# Nanobody mutations against a PepSY domain-containing protein from Planctomycetia

Target sequence: MRAIVAALALAVAVGCGGEKGGKESVPLEQVPANVMTVAKEKLPGVTFDRAWRKKNGEFEVSGKDKKGKIREIDITPDGTVTEIE

Starting nanobody, numbered sequentially along the chain: DVQLVESGGGSVQAGGSLRLSCAASGKLEDENIVGWFRQAPGKEREGVAAGVPALGKTYYADSVKGRFTVSLDNAENTVYLQMNSLKPEDTALYYCAASERYRPGVLSESRYKYWGQGTQVTVSS

The predicted pose of the binder on its target:
Amino acid sequence: MRAIVAALALAVAVGCGGEKGGKESVPLEQVPANVMTVAKEKLPGVTFDRAWRKKNGEFEVSGKDKKGKIREIDITPDGTVTEIE
Amino acid sequence: DVQLVESGGGSVQAGGSLRLSCAASGKLEDENIVGWFRQAPGKEREGVAAGVPALGKTYYADSVKGRFTVSLDNAENTVYLQMNSLKPEDTALYYCAASERYRPGVLSESRYKYWGQGTQVTVSS
Repeated sequence: MRAIVAALALAVAVGCGGEKGGKESVPLEQVPANVMTVAKEKLPGVTFDRAWRKKNGEFEVSGKDKKGKIREIDITPDGTVTEIE
Repeated sequence: DVQLVESGGGSVQAGGSLRLSCAASGKLEDENIVGWFRQAPGKEREGVAAGVPALGKTYYADSVKGRFTVSLDNAENTVYLQMNSLKPEDTALYYCAASERYRPGVLSESRYKYWGQGTQVTVSS
């Protein structure tokens, strides 16, 4: 006697990276190379591991310095720094 | 918290020089910005100069460019404003200010969270 169990169809709603609060998390690999270059130049010694795309088109990248302090830098697509913390 | 104490104010003849000091009680980090502001009697406080260590840049109001220089002594946790070729219109109460964050517009008061009590500079003709 063989019982065939119907597989539950998983309905996946594909969102466009739902955003609340004015920025959307993006994979670090999707940050433009010129932006990452500026971030590394301005915050040497930071290991960047997170990024966001802001509604205004800026990228924010974040990571920890050697002391474990969280550092953040906001950069326009053309490489202009607009915030450091 | 950062506490700021200005010193070095005084009276000087036109054409003279003064160096203002701003001692910070807390450690200034690379992302901090430090600005100098001044307020003459009957006028609004205005940005004079600012330093942004993370960018390796200094900024000056047009009225003081070429005469004033901002510098930082990391070992002493102190910011300086060197004022040369002083004019009577430089007479004001000078404030040091700091923030934990850089954003453009560093000569705007709104960028700064911590403020000193001020030091008087008087330039006589």

All structures and binding effects described here were predicted by computation, and none was measured in a laboratory.

## 1. Y102S

The first variant replaced the nanobody's Tyr102, in CDR3, with serine. The starting design had no reliable pose, so no contacts could be assigned to the tyrosine. Computed binding went down. The serine variant also lacked a dependable placement, leaving no contacts to explain the decline.

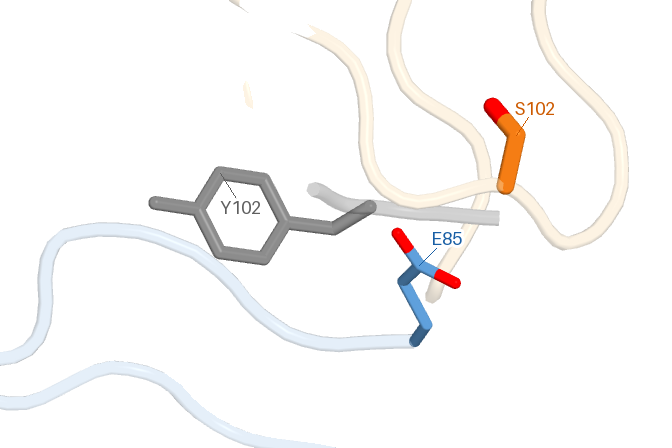
Y102S near target Glu85, with the earlier binder laid onto the new pose (old side chain gray, new one orange, target residues blue). The close-ups each come from a single predicted structure, whose polar contacts are dashed; the text goes by what most predictions agree on, which may be fewer bonds.

## 2. Y102W

The same tyrosine, still without known partners, was changed to tryptophan. This variant scored above the start and became the working design. Trp102 lay against target Val81, Thr82, Glu83 and Ile84, and its backbone formed a hydrogen bond with that of Ile84. The broad ring probably helped seat CDR3 along the target's terminal strand.

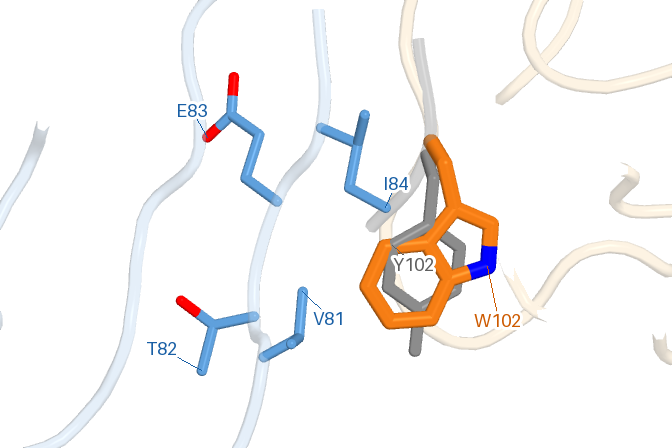
Y102W with target Val81, Thr82, Glu83 and Ile84.

## 3. R103K

Arg103 in CDR3, which rested against target Glu83 and formed a salt bridge with it, was mutated to lysine. The mutation was predicted to impair binding, and the pose became uncertain. Because lysine is also positive, charge alone seemed insufficient; arginine's longer reach and flat guanidinium group may have mattered.

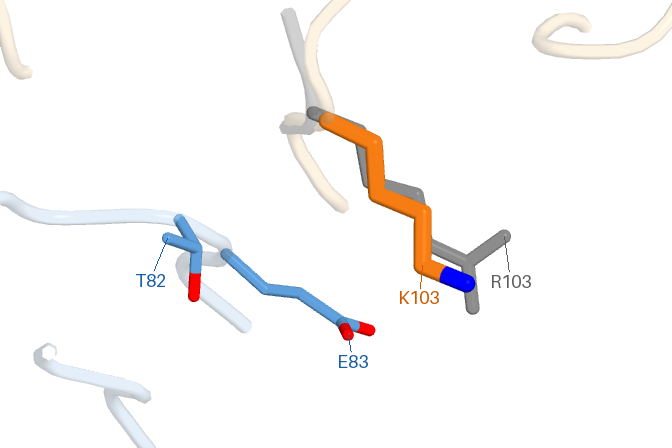
R103K with target Thr82 and Glu83.

## 4. W102V

Valine took the place of the nanobody's Trp102, which had covered target Val81 through Ile84. Computed binding fell sharply, and no reliable pose remained. Valine is hydrophobic and can make the same backbone hydrogen bond, but it was probably too short to replace the ring's packing surface.

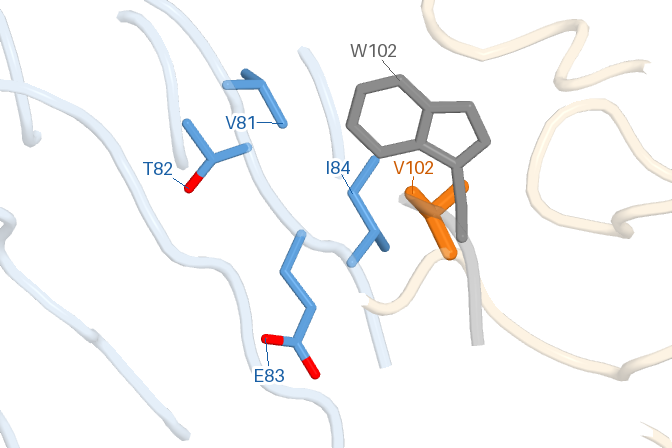
W102V with target Val81, Thr82, Glu83 and Ile84.

## 5. L55W

Leu55 in CDR2 touched Lys42, in a target helix, and Ile84, in the terminal strand. With tryptophan in its place, the nanobody was far less likely to bind, by the model. The variant could not be placed with confidence, which suggested that the rigid double ring was too bulky for this site.

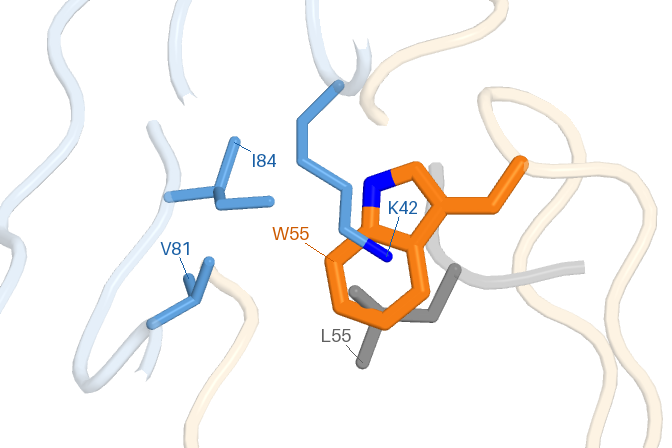
L55W with target Lys42, Val81 and Ile84.

## 6. R101P

Proline was substituted for Arg101, a CDR3 residue that packed against target Glu83 and formed salt bridges with Glu83 and Glu85. The variant scored far below the working design and had no trustworthy pose. Proline both removes the positive charge and constrains the backbone beside residue 102, and either effect could have been responsible.

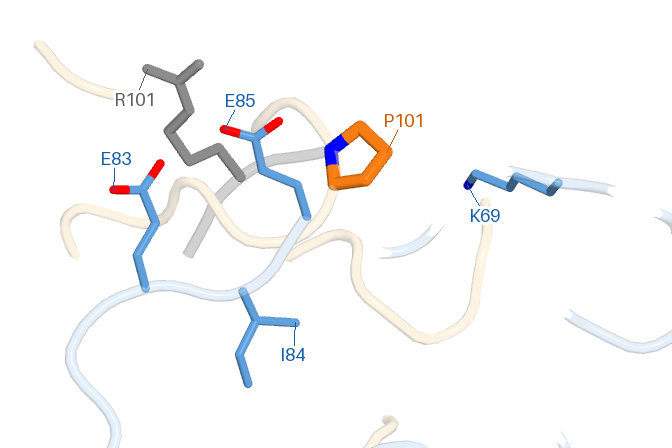
R101P laid onto the earlier design's pose, with target Lys69, Glu83, Ile84 and Glu85.

## 7. N32E

Asn32 in CDR1, hydrogen-bonded to target Arg71, was changed to glutamate. Computed binding went up, and the mutation joined Trp102 in the working design. Glu32 formed a salt bridge with Arg71 and also reached target Ile84 and Glu85. The likely benefit was a longer, negatively charged side chain that complemented the arginine better than a neutral amide.

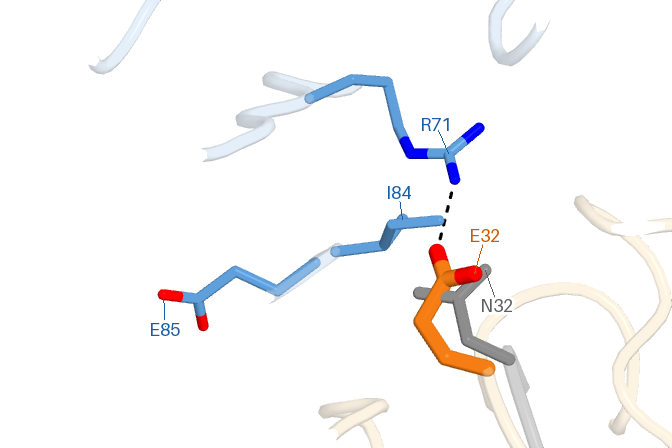
N32E with target Arg71, Ile84 and Glu85.

## 8. L55Y

The nanobody's Leu55, still lying against target Lys42 and Ile84, was next mutated to tyrosine. The result was markedly inferior by the score. Tyr55 made a hydrogen bond to the backbone of Lys42, but the leucine's packing was gone. The pose shifted, and Trp102 lost contact with target Thr82 and Glu83. The new polar bond apparently could not compensate for the disturbed fit.

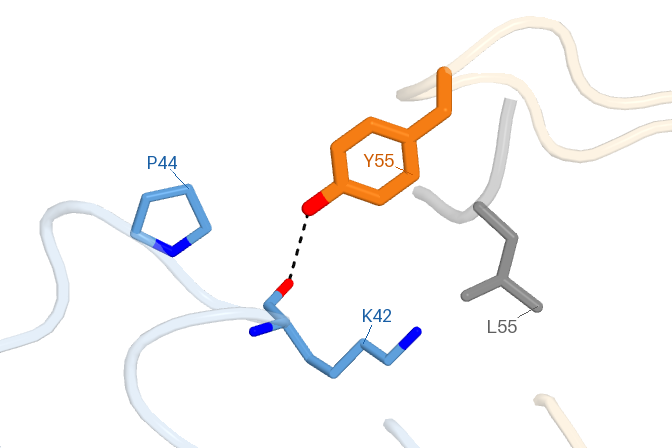
L55Y with target Lys42 and Pro44, the earlier binder laid onto the new pose.

## 9. E29V

Glu29 in CDR1, which formed a salt bridge with Lys67 in a target loop, was replaced by valine. The variant scored below the working design. Val29 made no lasting contact with the target, so losing the charge pair was the most plausible cause.

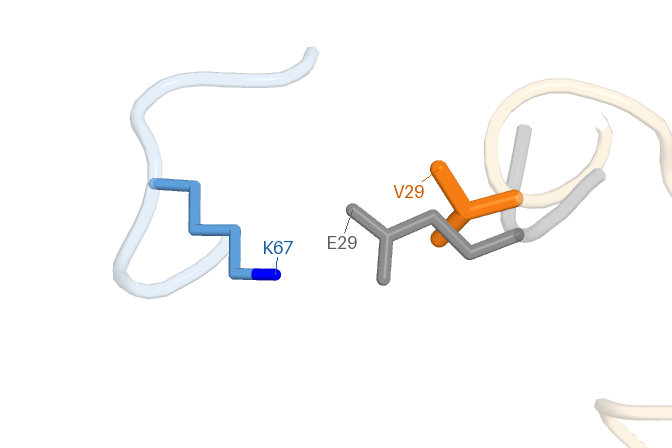
E29V with target Lys67.

## 10. L55R

Arginine was introduced in place of the nanobody's Leu55, the packing partner of target Lys42 and Ile84. This was predicted to impair binding severely, and no dependable pose was found. A long, positive side chain was probably ill suited to a spot flanked by a lysine and a nonpolar isoleucine.

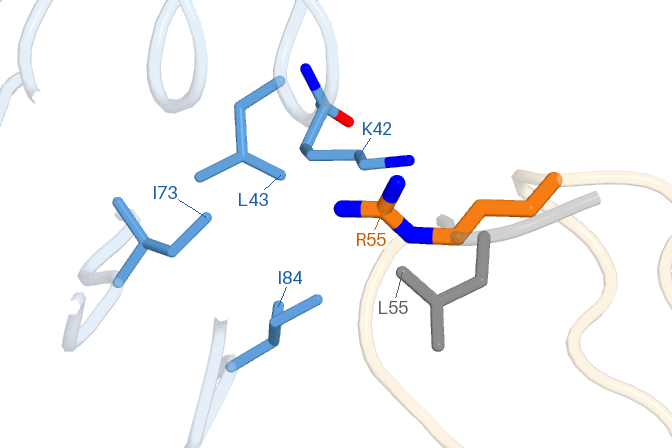
L55R laid onto the earlier design's pose, with target Lys42, Leu43, Ile73 and Ile84.

## 11. W102Y

The nanobody's Trp102, which spanned target Val81 through Ile84, was returned to tyrosine, now in the presence of Glu32. The variant was superior by the score and became the working design. Tyr102 kept the same packing partners and the backbone hydrogen bond with Ile84. Elsewhere, Leu55 gained contact with target Val81, while Asp30 lost its salt bridge and backbone hydrogen bond with target Lys69, and Glu32 no longer touched target Glu85.

These mixed changes did not clearly explain the gain. Since tryptophan had scored higher when residue 32 was asparagine, the preferred ring appeared to depend on the rest of the interface.

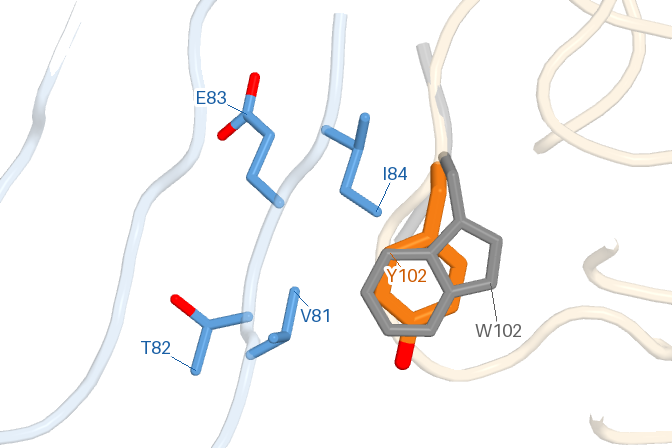
W102Y with target Val81, Thr82, Glu83 and Ile84.

## 12. Y102D

Aspartate replaced the nanobody's Tyr102, which lay along target Val81 through Ile84. Computed binding dropped steeply, and the model no longer settled on a pose. The mutation removed the aromatic surface and may also have introduced repulsion from target Glu83 and Glu85.

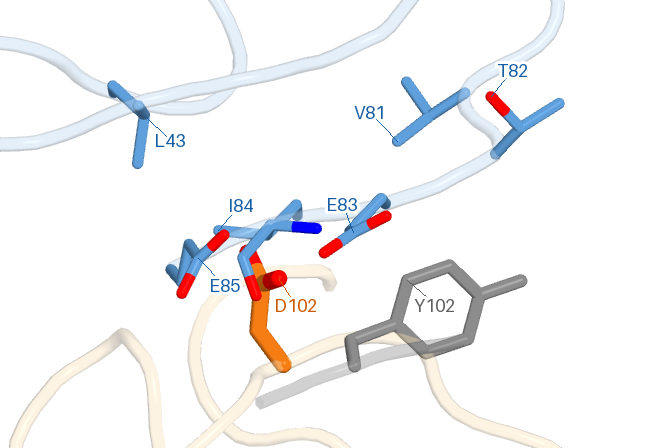
Y102D laid onto the earlier design's pose, with target Leu43 and Val81 through Glu85.

## 13. L55F

The nanobody's Leu55, now touching target Lys42, Val81 and Ile84, was changed to phenylalanine. By the model, the variant was less likely to bind. Phe55 retained Lys42 and Val81 but not Ile84, and Tyr102 lost contact with target Thr82. Even a wholly nonpolar ring seemed to fit less well than leucine's branched side chain.

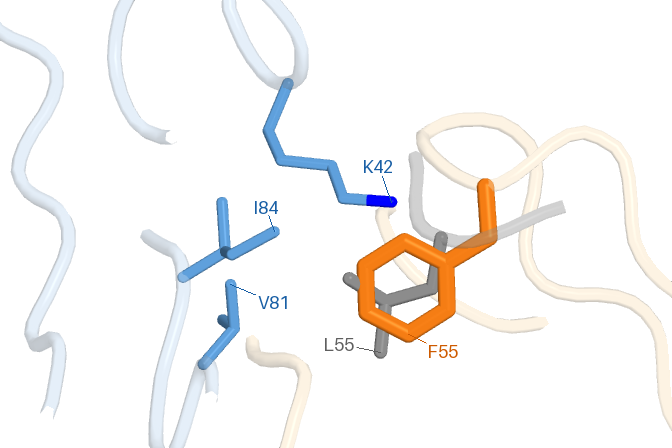
L55F with target Lys42, Val81 and Ile84.

## 14. A54L

Ala54 in CDR2, which only grazed target Lys42 and Ile84, was enlarged to leucine. Computed binding went down. Leu54 did pack against Ile84, but the salt bridge between nanobody Glu29 and target Lys67 disappeared. The added bulk may have gained local contact at the expense of the fit in CDR1.

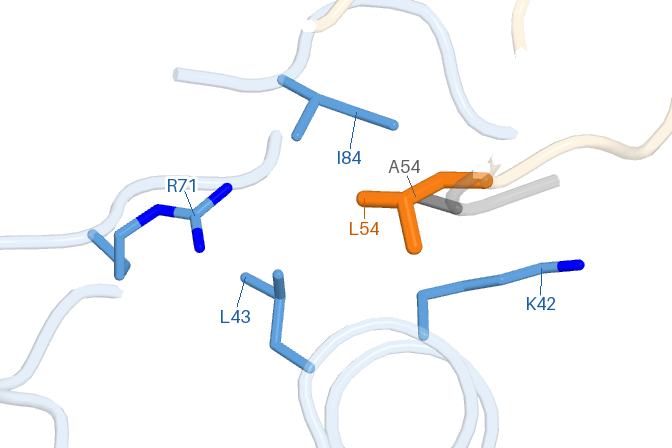
A54L with target Lys42, Leu43, Arg71 and Ile84.

## 15. L107F

Leu107 in CDR3, which had no persistent partner on the target, was mutated to phenylalanine. Computed binding was essentially unchanged, and the working design kept its leucine. Phe107 likewise made no stable contact, although the pose moved. Nanobody Asp30 regained its salt bridge with target Lys69 and Ala54 packed against Ile84, while Tyr102 lost contact with Val81 and Thr82. These gains and losses may have cancelled.

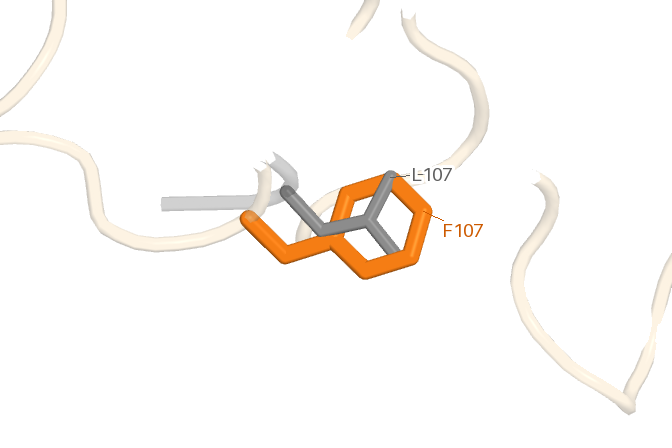
L107F, with no target residue close enough to be drawn.

## 16. Y102M

Methionine was substituted for the nanobody's Tyr102, which packed along target Val81 through Ile84 and was bonded to the Ile84 backbone. The variant scored far below the working design and lacked a reliable pose. Length and hydrophobicity were apparently not enough without a flat, rigid ring.

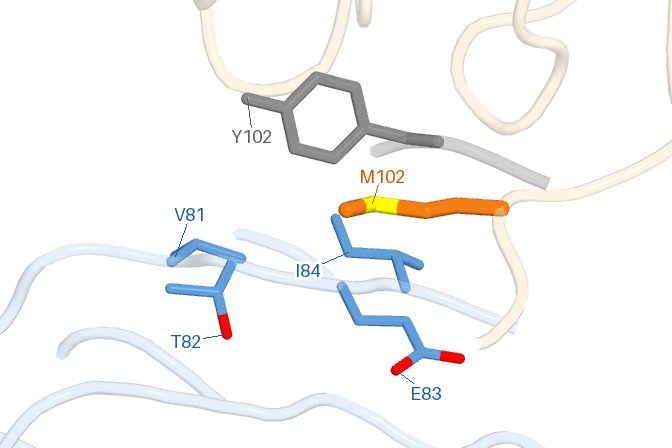
Y102M with target Val81, Thr82, Glu83 and Ile84.

## The final design and the target's preferences

The best design overall was variant 11: DVQLVESGGGSVQAGGSLRLSCAASGKLEDEEIVGWFRQAPGKEREGVAAGVPALGKTYYADSVKGRFTVSLDNAENTVYLQMNSLKPEDTALYYCAASERYRPGVLSESRYKYWGQGTQVTVSS

It scored far above the start, and its interface was predicted with moderate confidence. Because residue 102 had returned to tyrosine, N32E was the only net mutation and accounted for the computed improvement.

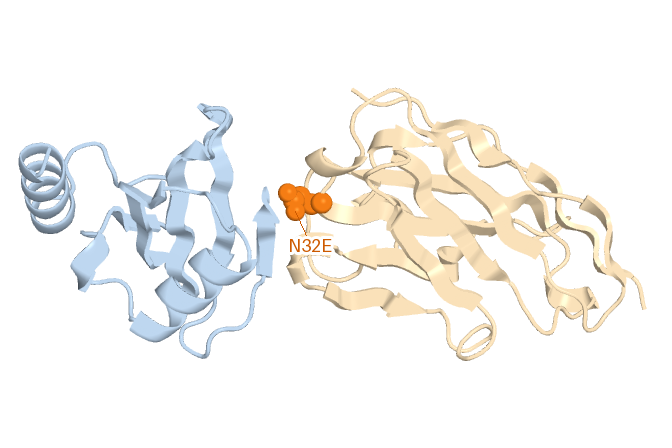
The final complex, with the target pale blue, the binder pale orange and the side chain that differs from the start shown as orange spheres.

The predictions favored a binder built around the target's Val81 to Glu85 segment. Nanobody position 102 called for an aromatic ring, preferably tyrosine when Glu32 was present, with its backbone hydrogen-bonded to Ile84. Arginines were favored on either side, with Arg101 pairing with target Glu83 and Glu85 and Arg103 resting against Glu83. Pro104 touched target Thr82 but was never varied. In CDR2, leucine at 55 best suited the surface formed by target Lys42, Val81 and Ile84, and alanine was preferred at 54. In CDR1, glutamates at 32 and 29 complemented target Arg71 and Lys67, respectively. The nanobody's Lys27 remained near the like-charged Lys67, with untested consequences.

The predictions argued against non-aromatic residues at 102, rings or arginine at 55, and added bulk at 54. They also disfavored proline at 101, lysine at 103 and removal of the charge at 29.